# Designing a nanobody against a NadR/Ttd14 AAA domain

The surface this nanobody covers is built mostly from helices, with several adjoining loops, and it mixes charged side chains with aromatic and aliphatic ones. It belongs to a NadR/Ttd14 AAA domain-containing protein from Alphaproteobacteria.

Target sequence: MIMHADNLFIITGGPGAGKTTLLEAASAAGIRVGQEAARAIIQSQTAIDGPAVHWRDKALFAELMLDRDIQTFQALSASSEAALNDRGIPDLVAYARMFPLAYDAHFRRAAELYRYNPIVFFAPPWREIFVTDAERIEGWEHAVSVYAPMRDVYAELGYRIVELPKVPVAERLAFVRDVIANA

Starting nanobody: DVQLVESGGGLVQPGGSLRLSCAASGFTSSIYIMSWFRQAPGKEREFIGAIYIGSGKTYYAVSEKGRFTISRDNSKNTLYLQMNSLRPEDTAVYYCAAIVQLEGSPDIFALEYWGQGTLVTVSS

Backbone model:
């Protein structure tokens, strides 16, 4: 049975596009925010010398991310209050496409079973805020290259993609709130 | 141009030792992790071990316990894999990988680079 959480809105996008700053502003304004799984898993696995990190065992890493994302979905869908989710289960479908795994059918099955609000916010590549030191041309090209494949996954799963405007964070948050209010 | 170049592979007798090198060049970003993997014919790529560049801490797959040692020469930006007590089942192409730290790292979509691999054959 498909699980619908119309109160959960995904915010996603490539690295360095201002997603973290926006989610911090949303949290400070009292909006519930579901945390993305990867950072926490890397911290906890590193602390115990565990294998479930991108650079050791991508399959185990992906399994832990999936389980945590499902738990976050279930926790935040338990009430009708709006929440923003920092990435979501469809991002794992994108992960499995970029880094092929021996078994990946269940990521797509999970993305079909656990349904966020149809509106997904995408933070586009944004050169002016892409924080780099002198060495970052490869980082920018990477950020650009992952955007379209991620967008394609969400479209294939039937989500409506709303690109975040390239404006200061307070205005970005106002945009997000307006879209949520009219959904 | 960003490159990881493995070297030091070759033919070695069972019980022998071999030292692989991975030279990293052309990186304009900070490398966060360097790793060794191998892929035997008909098998999936297998993690051997990694080193965190900042702390110098190393991690190894349980299956390689005690036989392989990872080290790094910061002055030359070179990763090493010392392999001892080699067995025929260690025959594989050995790959070096690097994870680059980006703003907001680590992230699910890590920027990684791979070398072309170096063949190690363990045979009498």
């Amino acid at each position: 049975m498909i699980m619908h959480a119309d109160n959960l809105f995904i915010i996603t996008g490539g690295p360095g596009a201002g997603k973290t700053t926006l989610l911090e502003a949303a949290s400070a304004a009292g909006i519930r925010v579901g945390q993305e799984a990867a950072r926490a898993i890397i911290q906890s696995q590193t602390a115990i010398d565990g294998p479930a990190v991108h650079w050791r065992d991508k399959a185990l890493f992906a399994e832990l991310m999936l389980d945590r994302d499902i738990q976050t979905f279930q926790a935040l869908s338990a009430s009708s209050e709006a929440a923003l989710n920092d990435r979501g289960i469809p991002d794992l479908v994108a992960y499995a496409r970029m880094f092929p795994l021996a078994y990946d059918a269940h990521f797509r099955r999970a993305a079909e079973l656990y349904r966020y609000n149809p509106i997904v916010f995408f933070a586009p590549p944004w050169r002016e805020i892409f924080v780099t030191d002198a060495e970052r041309i490869e980082g920018w090209e990477h950020a650009v290259s992952v955007y379209a494949p991620m967008r394609d996954v969400y479209a294939e799963l039937g989500y409506r993609i709303v690109e975040l405007p390239k404006v200061p964070v307070a205005e970005r948050l106002a945009f997000v709130r307006d879209v949520i209010a009219n959904a | 141009d960003v490159q990881l170049v493995e070297s030091g592979g070759g033919l070695v007798q069972p019980g022998g030792s071999l030292r692989l090198s991975c030279a990293a060049s052309g990186f304009t970003s900070s490398i966060y992790i360097m790793s060794w993997f191998r892929q035997a014919p008909g098998k999936e790529r297998e993690f051997i071990g990694a080193i965190y560049i900042g702390s110098g801490k190393t991690y190894y797959a349980v299956s390689e316990k005690g036989r392989f040692t990872i080290s790094r020469d910061n002055s030359k930006n070179t990763l090493y894999l010392q392999m001892n007590s080699l067995r025929p089942e260690d025959t594989a192409v050995y790959y070096c990988a690097a994870i680059v730290q980006l703003e907001g790292s680590p992230d699910i979509f890590a920027l990684e680079y791979w070398g072309q691999g170096t063949l190690v054959t363990v045979s009498s």

All structures here, and all verdicts on whether a replacement helps binding, are computed rather than measured. Each step modifies the running best, and replacements are always in the binder. Residues are numbered sequentially along each chain, without an antibody numbering scheme.

## CDR1 and other contact loops

Q: How does Thr28Lys/Ser29Arg/Lys57His/Leu111Asn, which alters all three CDRs, compare with the starting design?

A: It ranks lower. Originally, binder Thr28 and Ser29 hydrogen-bond to the target's Glu135 backbone, binder Lys57 forms a salt bridge with target Asp49, and binder Leu111 rests against target Glu138 and His142. The variant cannot be placed reliably on the target, and no single replacement can be blamed.

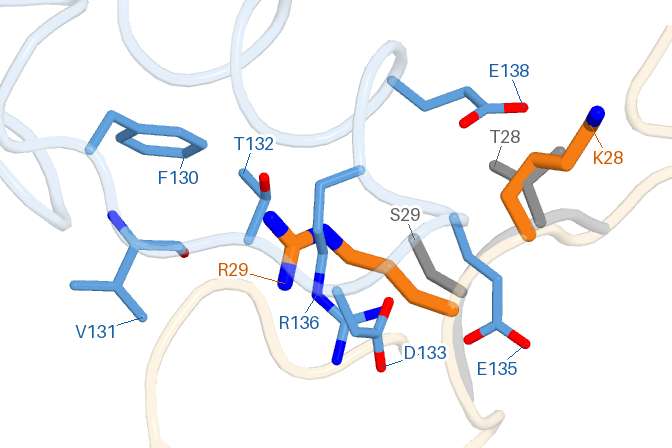
Thr28Lys/Ser29Arg is laid onto the earlier pose, with old side chains gray, new ones orange and target residues, including Glu135, Arg136 and Glu138, blue. Dashes in these pictures mark polar contacts in a single prediction; the text counts only contacts that most of the models share.

Q: What does Thr28His do by itself in CDR1?

A: Predicted binding is reduced. Threonine hydrogen-bonds to target Glu138 and to the backbone of target Glu135. The bulkier ring may not reproduce that arrangement in this design, although there is no dependable model of its contacts.

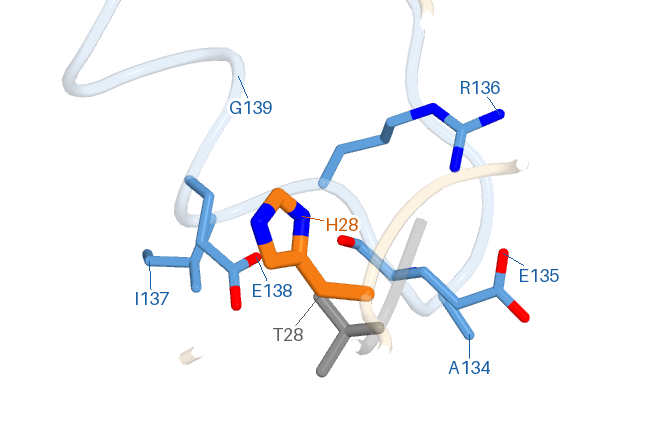
Thr28His is overlaid on the earlier pose beside target Glu135 and Glu138.

Q: How does Thr28Ser fare at the same position?

A: It is disfavored by the calculation, so the starting design remains the running best. Serine keeps the hydroxyl but lacks the methyl group, which may help orient threonine toward target Glu135 and Glu138. The variant's placement is too uncertain to confirm this.

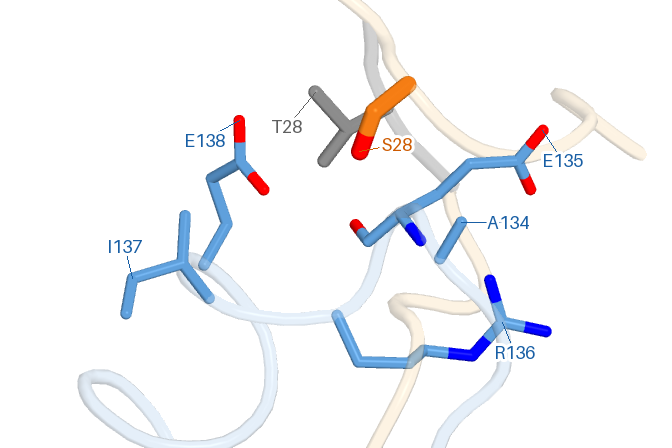
Thr28Ser is superimposed on the earlier pose near target Glu135 and Glu138.

Q: What follows from Ile33Ala, further along CDR1?

A: It comes out ahead in the prediction and becomes the running best. Alanine touches target Trp55, as isoleucine does. Binder Ser35 gains a hydrogen bond to that tryptophan's backbone, binder Pro106 now packs against the same residue, and binder Glu103 reaches target Pro15. The smaller side chain plausibly lets the tryptophan settle closer.

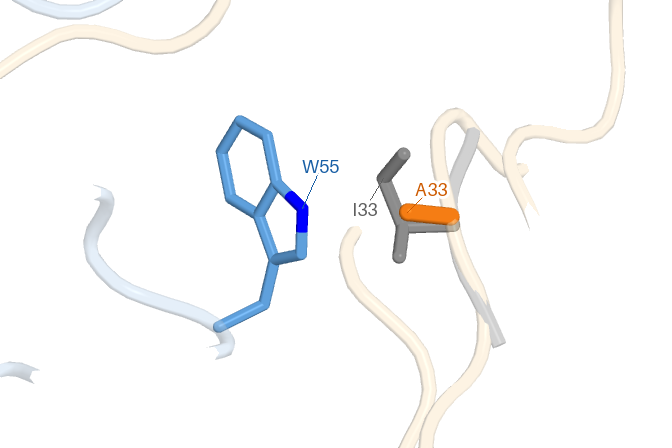
Ile33Ala is shown with target Trp55.

## CDR3 and its surroundings

Q: What is the effect of Ala110Pro in CDR3?

A: It is expected to enhance affinity and is carried forward. Both residues lie against target His54, while binder Ser29 loses a hydrogen bond to target Glu138 and binder Glu103 loses its contacts with target Pro15 and Gly16. The contacts do not explain the gain. Proline may help by restricting the loop to a suitable shape.

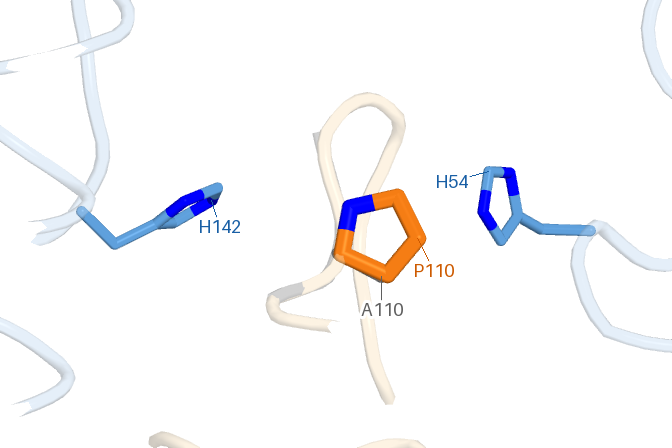
Ala110Pro appears beside target His54 and His142.

Q: How does Glu103Phe, in the same loop, compare?

A: It ranks higher and joins the running best. Glutamate only grazes target Arg136, whereas phenylalanine packs against target Pro15, Gly16 and Phe130. This largely nonpolar patch probably suits a ring better than a carboxylate. The hydrogen bond from binder Ser29 to target Glu138 also returns.

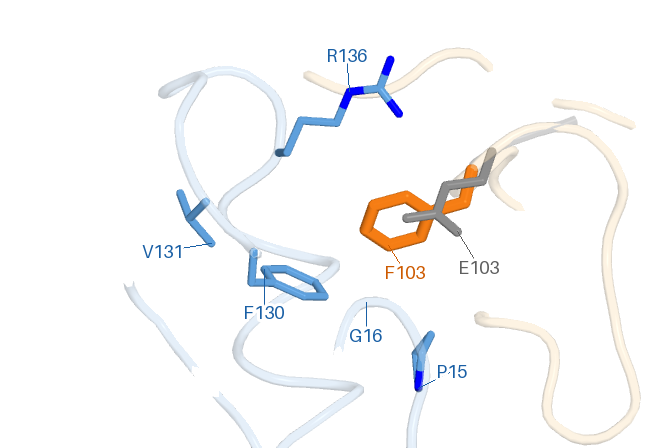
Glu103Phe is drawn with target Pro15, Gly16, Phe130 and Arg136.

Q: What happens with Asp107Trp in the middle of CDR3?

A: This step comes out behind in the prediction. Aspartate forms salt bridges with target Arg39 and Arg87, and tryptophan trades them for packing against target Gly14, Pro15 and Val146. Binder Phe109 also loses contact with target Arg87. The added nonpolar surface apparently cannot make up for depriving the arginines of an acidic partner.

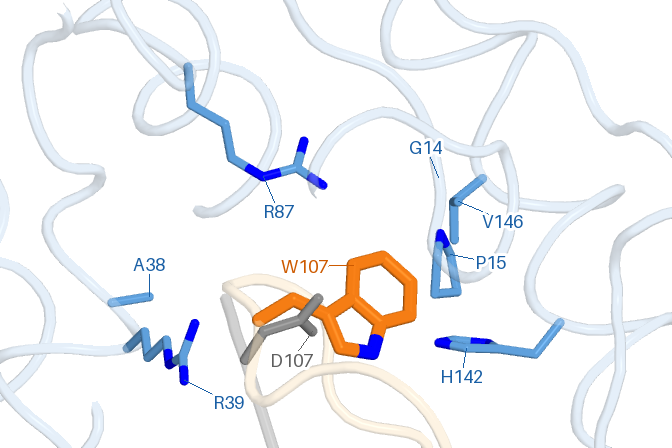
Asp107Trp is shown among target Pro15, Arg39, Arg87 and Val146.

Q: How does Glu112Asp, near the end of CDR3, affect the design?

A: Predicted binding is greatly reduced. Glutamate both hydrogen-bonds to target His54 and packs against it, while aspartate keeps only the hydrogen bond. The charge is the same, so reach seems to matter, although this modest contact change hardly accounts for so large a drop.

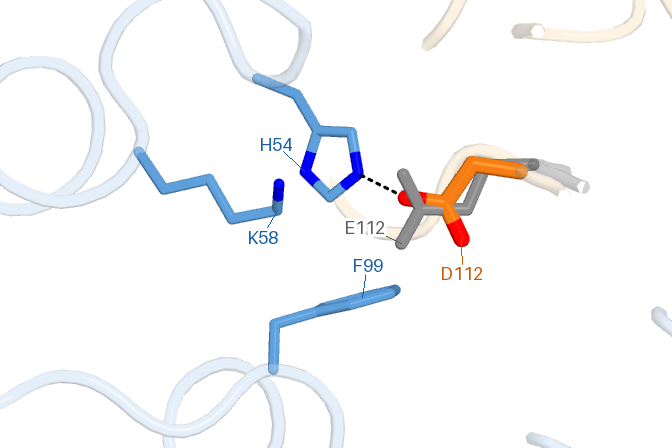
Glu112Asp appears with target His54, Lys58 and Phe99.

## Around target Trp55 and Glu138

Q: What does Tyr32Ala do in CDR1?

A: It is expected to reduce affinity. Tyrosine leans on target Trp55, but alanine makes no lasting contact with the target. Binder Pro106 also leaves the tryptophan for target Arg39 and Ile42. The tyrosine ring probably helps enclose the tryptophan in a way that a methyl group cannot.

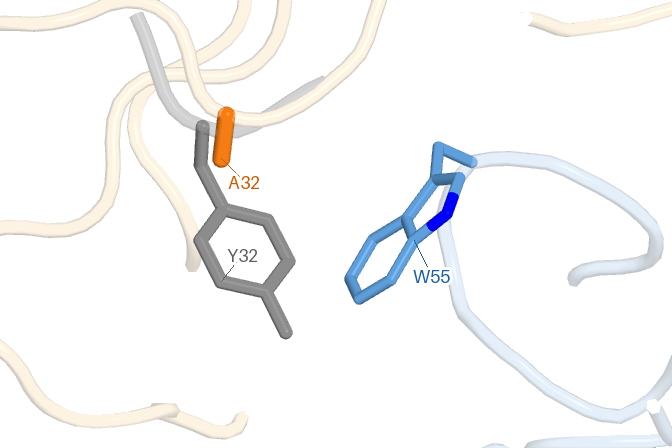
Tyr32Ala is drawn next to target Trp55.

Q: Where does Leu111Ser in CDR3 stand against the running best?

A: It ranks lower. Leucine spans target Glu138 and His142, while serine touches only the histidine. Even charged residues offer carbon atoms for packing, and a short polar side chain probably covers too little of that surface.

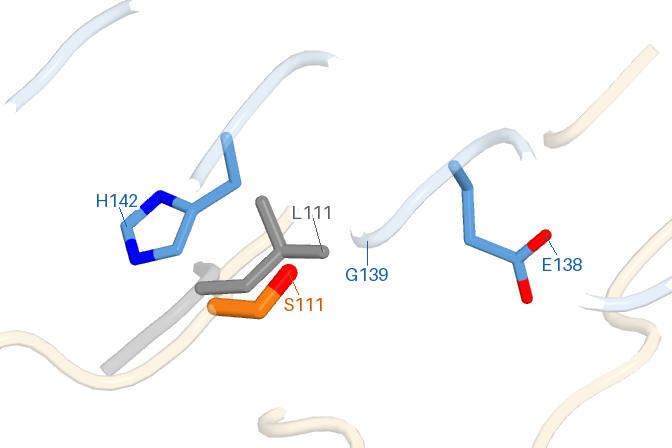
Leu111Ser is shown with target Glu138, Gly139 and His142.

Q: What is the result of Ser29Phe in CDR1?

A: The calculation strongly disfavors it. Serine's hydrogen bond to target Glu138 gives way to ring contacts with target Glu135 and Glu138. The backbone of binder Thr28 also loses its bond to that same Glu138, and binder Pro106 parts from target Trp55. A bulky nonpolar group appears to disrupt the hydrogen bonding along this acidic stretch.

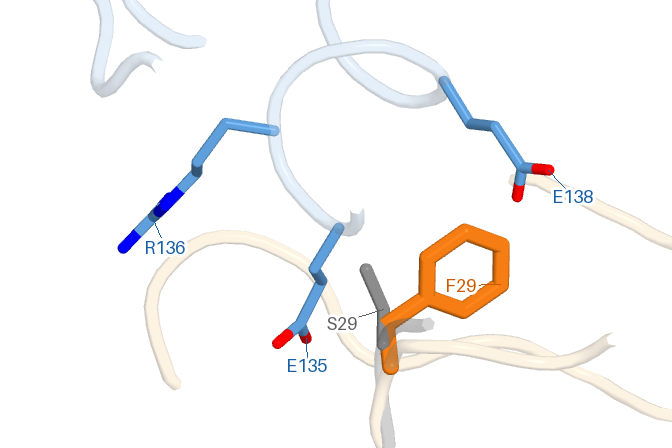
Ser29Phe appears beside target Glu135, Arg136 and Glu138.

## The patch around target Tyr95

Q: How does Phe109Asp in CDR3 fare?

A: It comes out far behind in the prediction. Phenylalanine nestles among target Arg87, Ala94, Tyr95, Met98 and Met150, and its backbone hydrogen-bonds to target His142. No trustworthy pose emerges for the variant. Removing the ring and putting a charge into mostly hydrophobic surroundings is a likely cause.

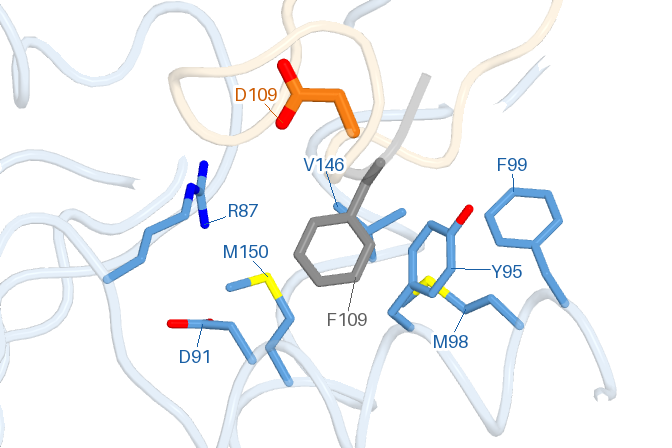
Phe109Asp is drawn among target Arg87, Tyr95, Met98 and Met150.

Q: What about Ile108Asp, one position earlier?

A: It ranks much lower. Isoleucine fits against target Met65, Arg87, Asp91 and Tyr95, whereas aspartate scarcely reaches the arginine. Binder Glu112 also shifts its packing from target His54 to Phe99. Lost hydrophobic contact, perhaps with repulsion from target Asp91, seems to outweigh any attraction to the nearby positive charge.

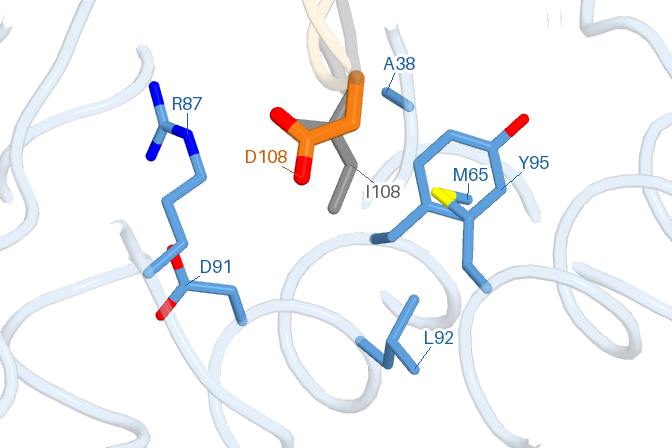
Ile108Asp is shown with target Met65, Arg87, Asp91 and Tyr95.

## The three CDRs and the target's acidic stretch

Q: The running best carries Ile33Ala/Glu103Phe/Ala110Pro. What happens on adding Thr28His/Tyr52Glu/Ile99Val/Ser105Thr, spread over the three CDRs?

A: Predicted binding is improved, and all four replacements are kept. In CDR1, His28 preserves the hydrogen bonds to target Glu138 and exchanges contact with target Glu135 for packing against Ala134 and Ile137. In CDR2, Glu52 retains tyrosine's hydrogen bond to target Trp55 but not its packing. In CDR3, Val99 still touches that tryptophan, the Thr105 backbone still bonds to target Arg39, and Phe103 gains contact with target Glu135.

This step alone cannot assign credit. Since Thr28His ranks lower in the starting design, its value may depend on the rest of the binder.

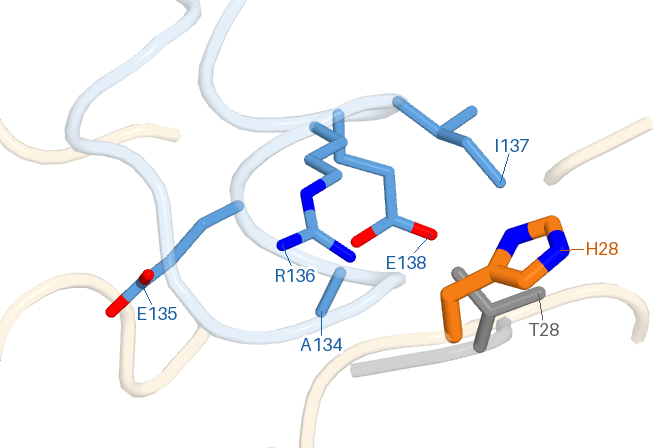
Thr28His appears with target Ala134, Glu135, Ile137 and Glu138.

Q: How does Leu111Gln in CDR3 compare with this running best?

A: It is disfavored by the calculation. Glutamine keeps leucine's contact with target His142 but not with target Glu138. The backbones of binder His28 and Ser29 also lose their hydrogen bonds to that glutamate, which suggests that leucine helps position it for CDR1.

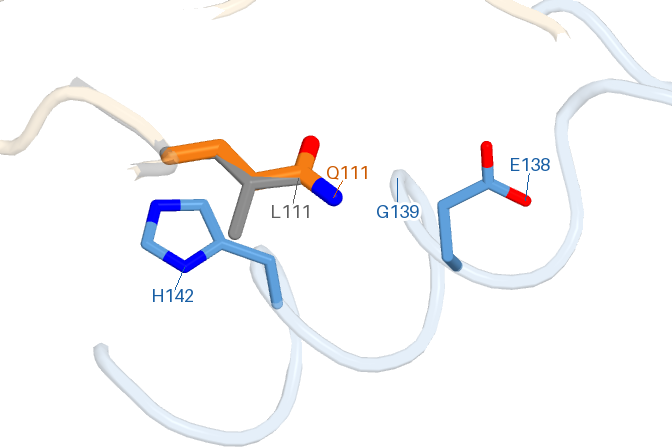
Leu111Gln is drawn beside target Glu138, Gly139 and His142.

Q: What does Leu111Phe do at the same site?

A: Affinity is expected to fall. The ring keeps target His142 and reaches target Pro15, Phe130 and Gly139, yet gives up target Glu138. Binder His28 also stops packing against target Ile137 and Glu138. Serine, glutamine and phenylalanine all lose the glutamate contact, so leucine's particular fit seems to matter more than broader coverage.

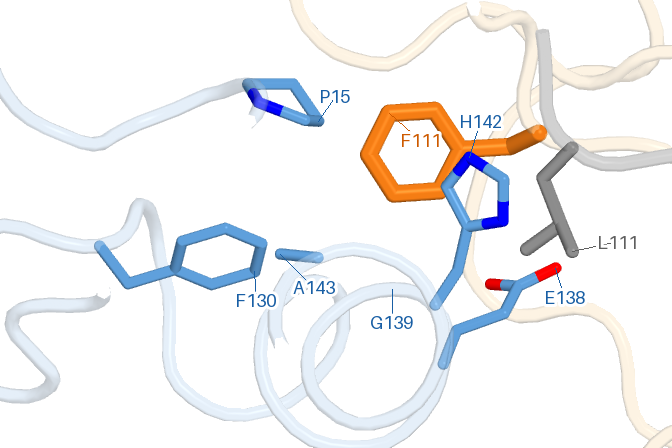
Leu111Phe is shown among target Pro15, Phe130, Glu138 and His142.

Q: What is the effect of His28Thr, which restores the original CDR1 residue?

A: It comes out behind in the prediction, so histidine stays. Threonine hydrogen-bonds to target Glu138 and touches target Glu135, but lacks histidine's packing against target Ala134 and Ile137. Binder Ser29 also loses its bonds to target Glu138. This step isolates position 28: histidine is favored in this background, although threonine is favored in the starting one.

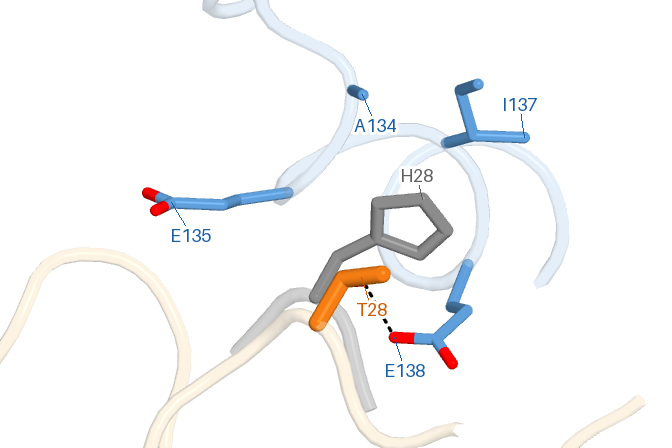
His28Thr appears alongside target Ala134, Glu135, Ile137 and Glu138.

## The whole interface

The best design overall carries Thr28His/Ile33Ala/Tyr52Glu/Ile99Val/Glu103Phe/Ser105Thr/Ala110Pro. It ranks far higher than the starting nanobody, and its interface is modelled with confidence.

Final sequence: DVQLVESGGGLVQPGGSLRLSCAASGFHSSIYAMSWFRQAPGKEREFIGAIEIGSGKTYYAVSEKGRFTISRDNSKNTLYLQMNSLRPEDTAVYYCAAVVQLFGTPDIFPLEYWGQGTLVTVSS

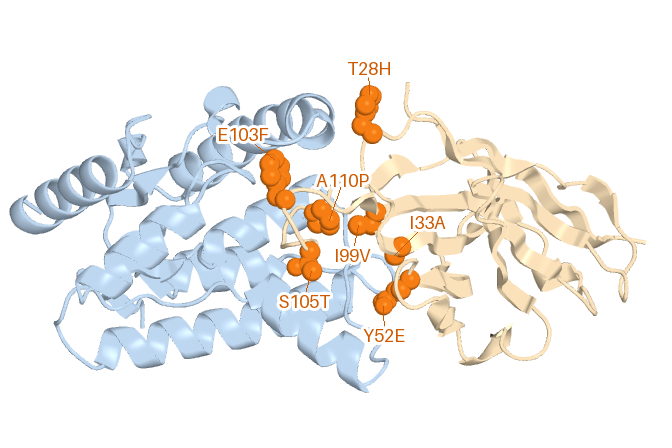
The final complex shows the target in pale blue and the binder in pale orange, with side chains that differ from the start as orange spheres.

The predictions favor a hydrophobic CDR3 core, with binder Ile108 and Phe109 against the patch around target Tyr95, a ring at binder position 103 for target Pro15 and Phe130, proline at 110 and leucine at 111. Acidic binder residues complement this core: Asp107 pairs with target Arg39, and Glu112 reaches target His54 and Lys58.

Around target Trp55, the calculations prefer an aromatic residue at binder position 32 and a small one at 33. At target Glu138, they prefer hydrogen bonding from a small polar residue at binder position 29 and, with the other replacements in place, histidine at 28.

The predictions argue against putting aspartate in place of binder Ile108 or Phe109, placing bulky rings at 29 or 107, removing the ring at 32, shortening the acid at 112, or exchanging Leu111 for a polar or aromatic side chain.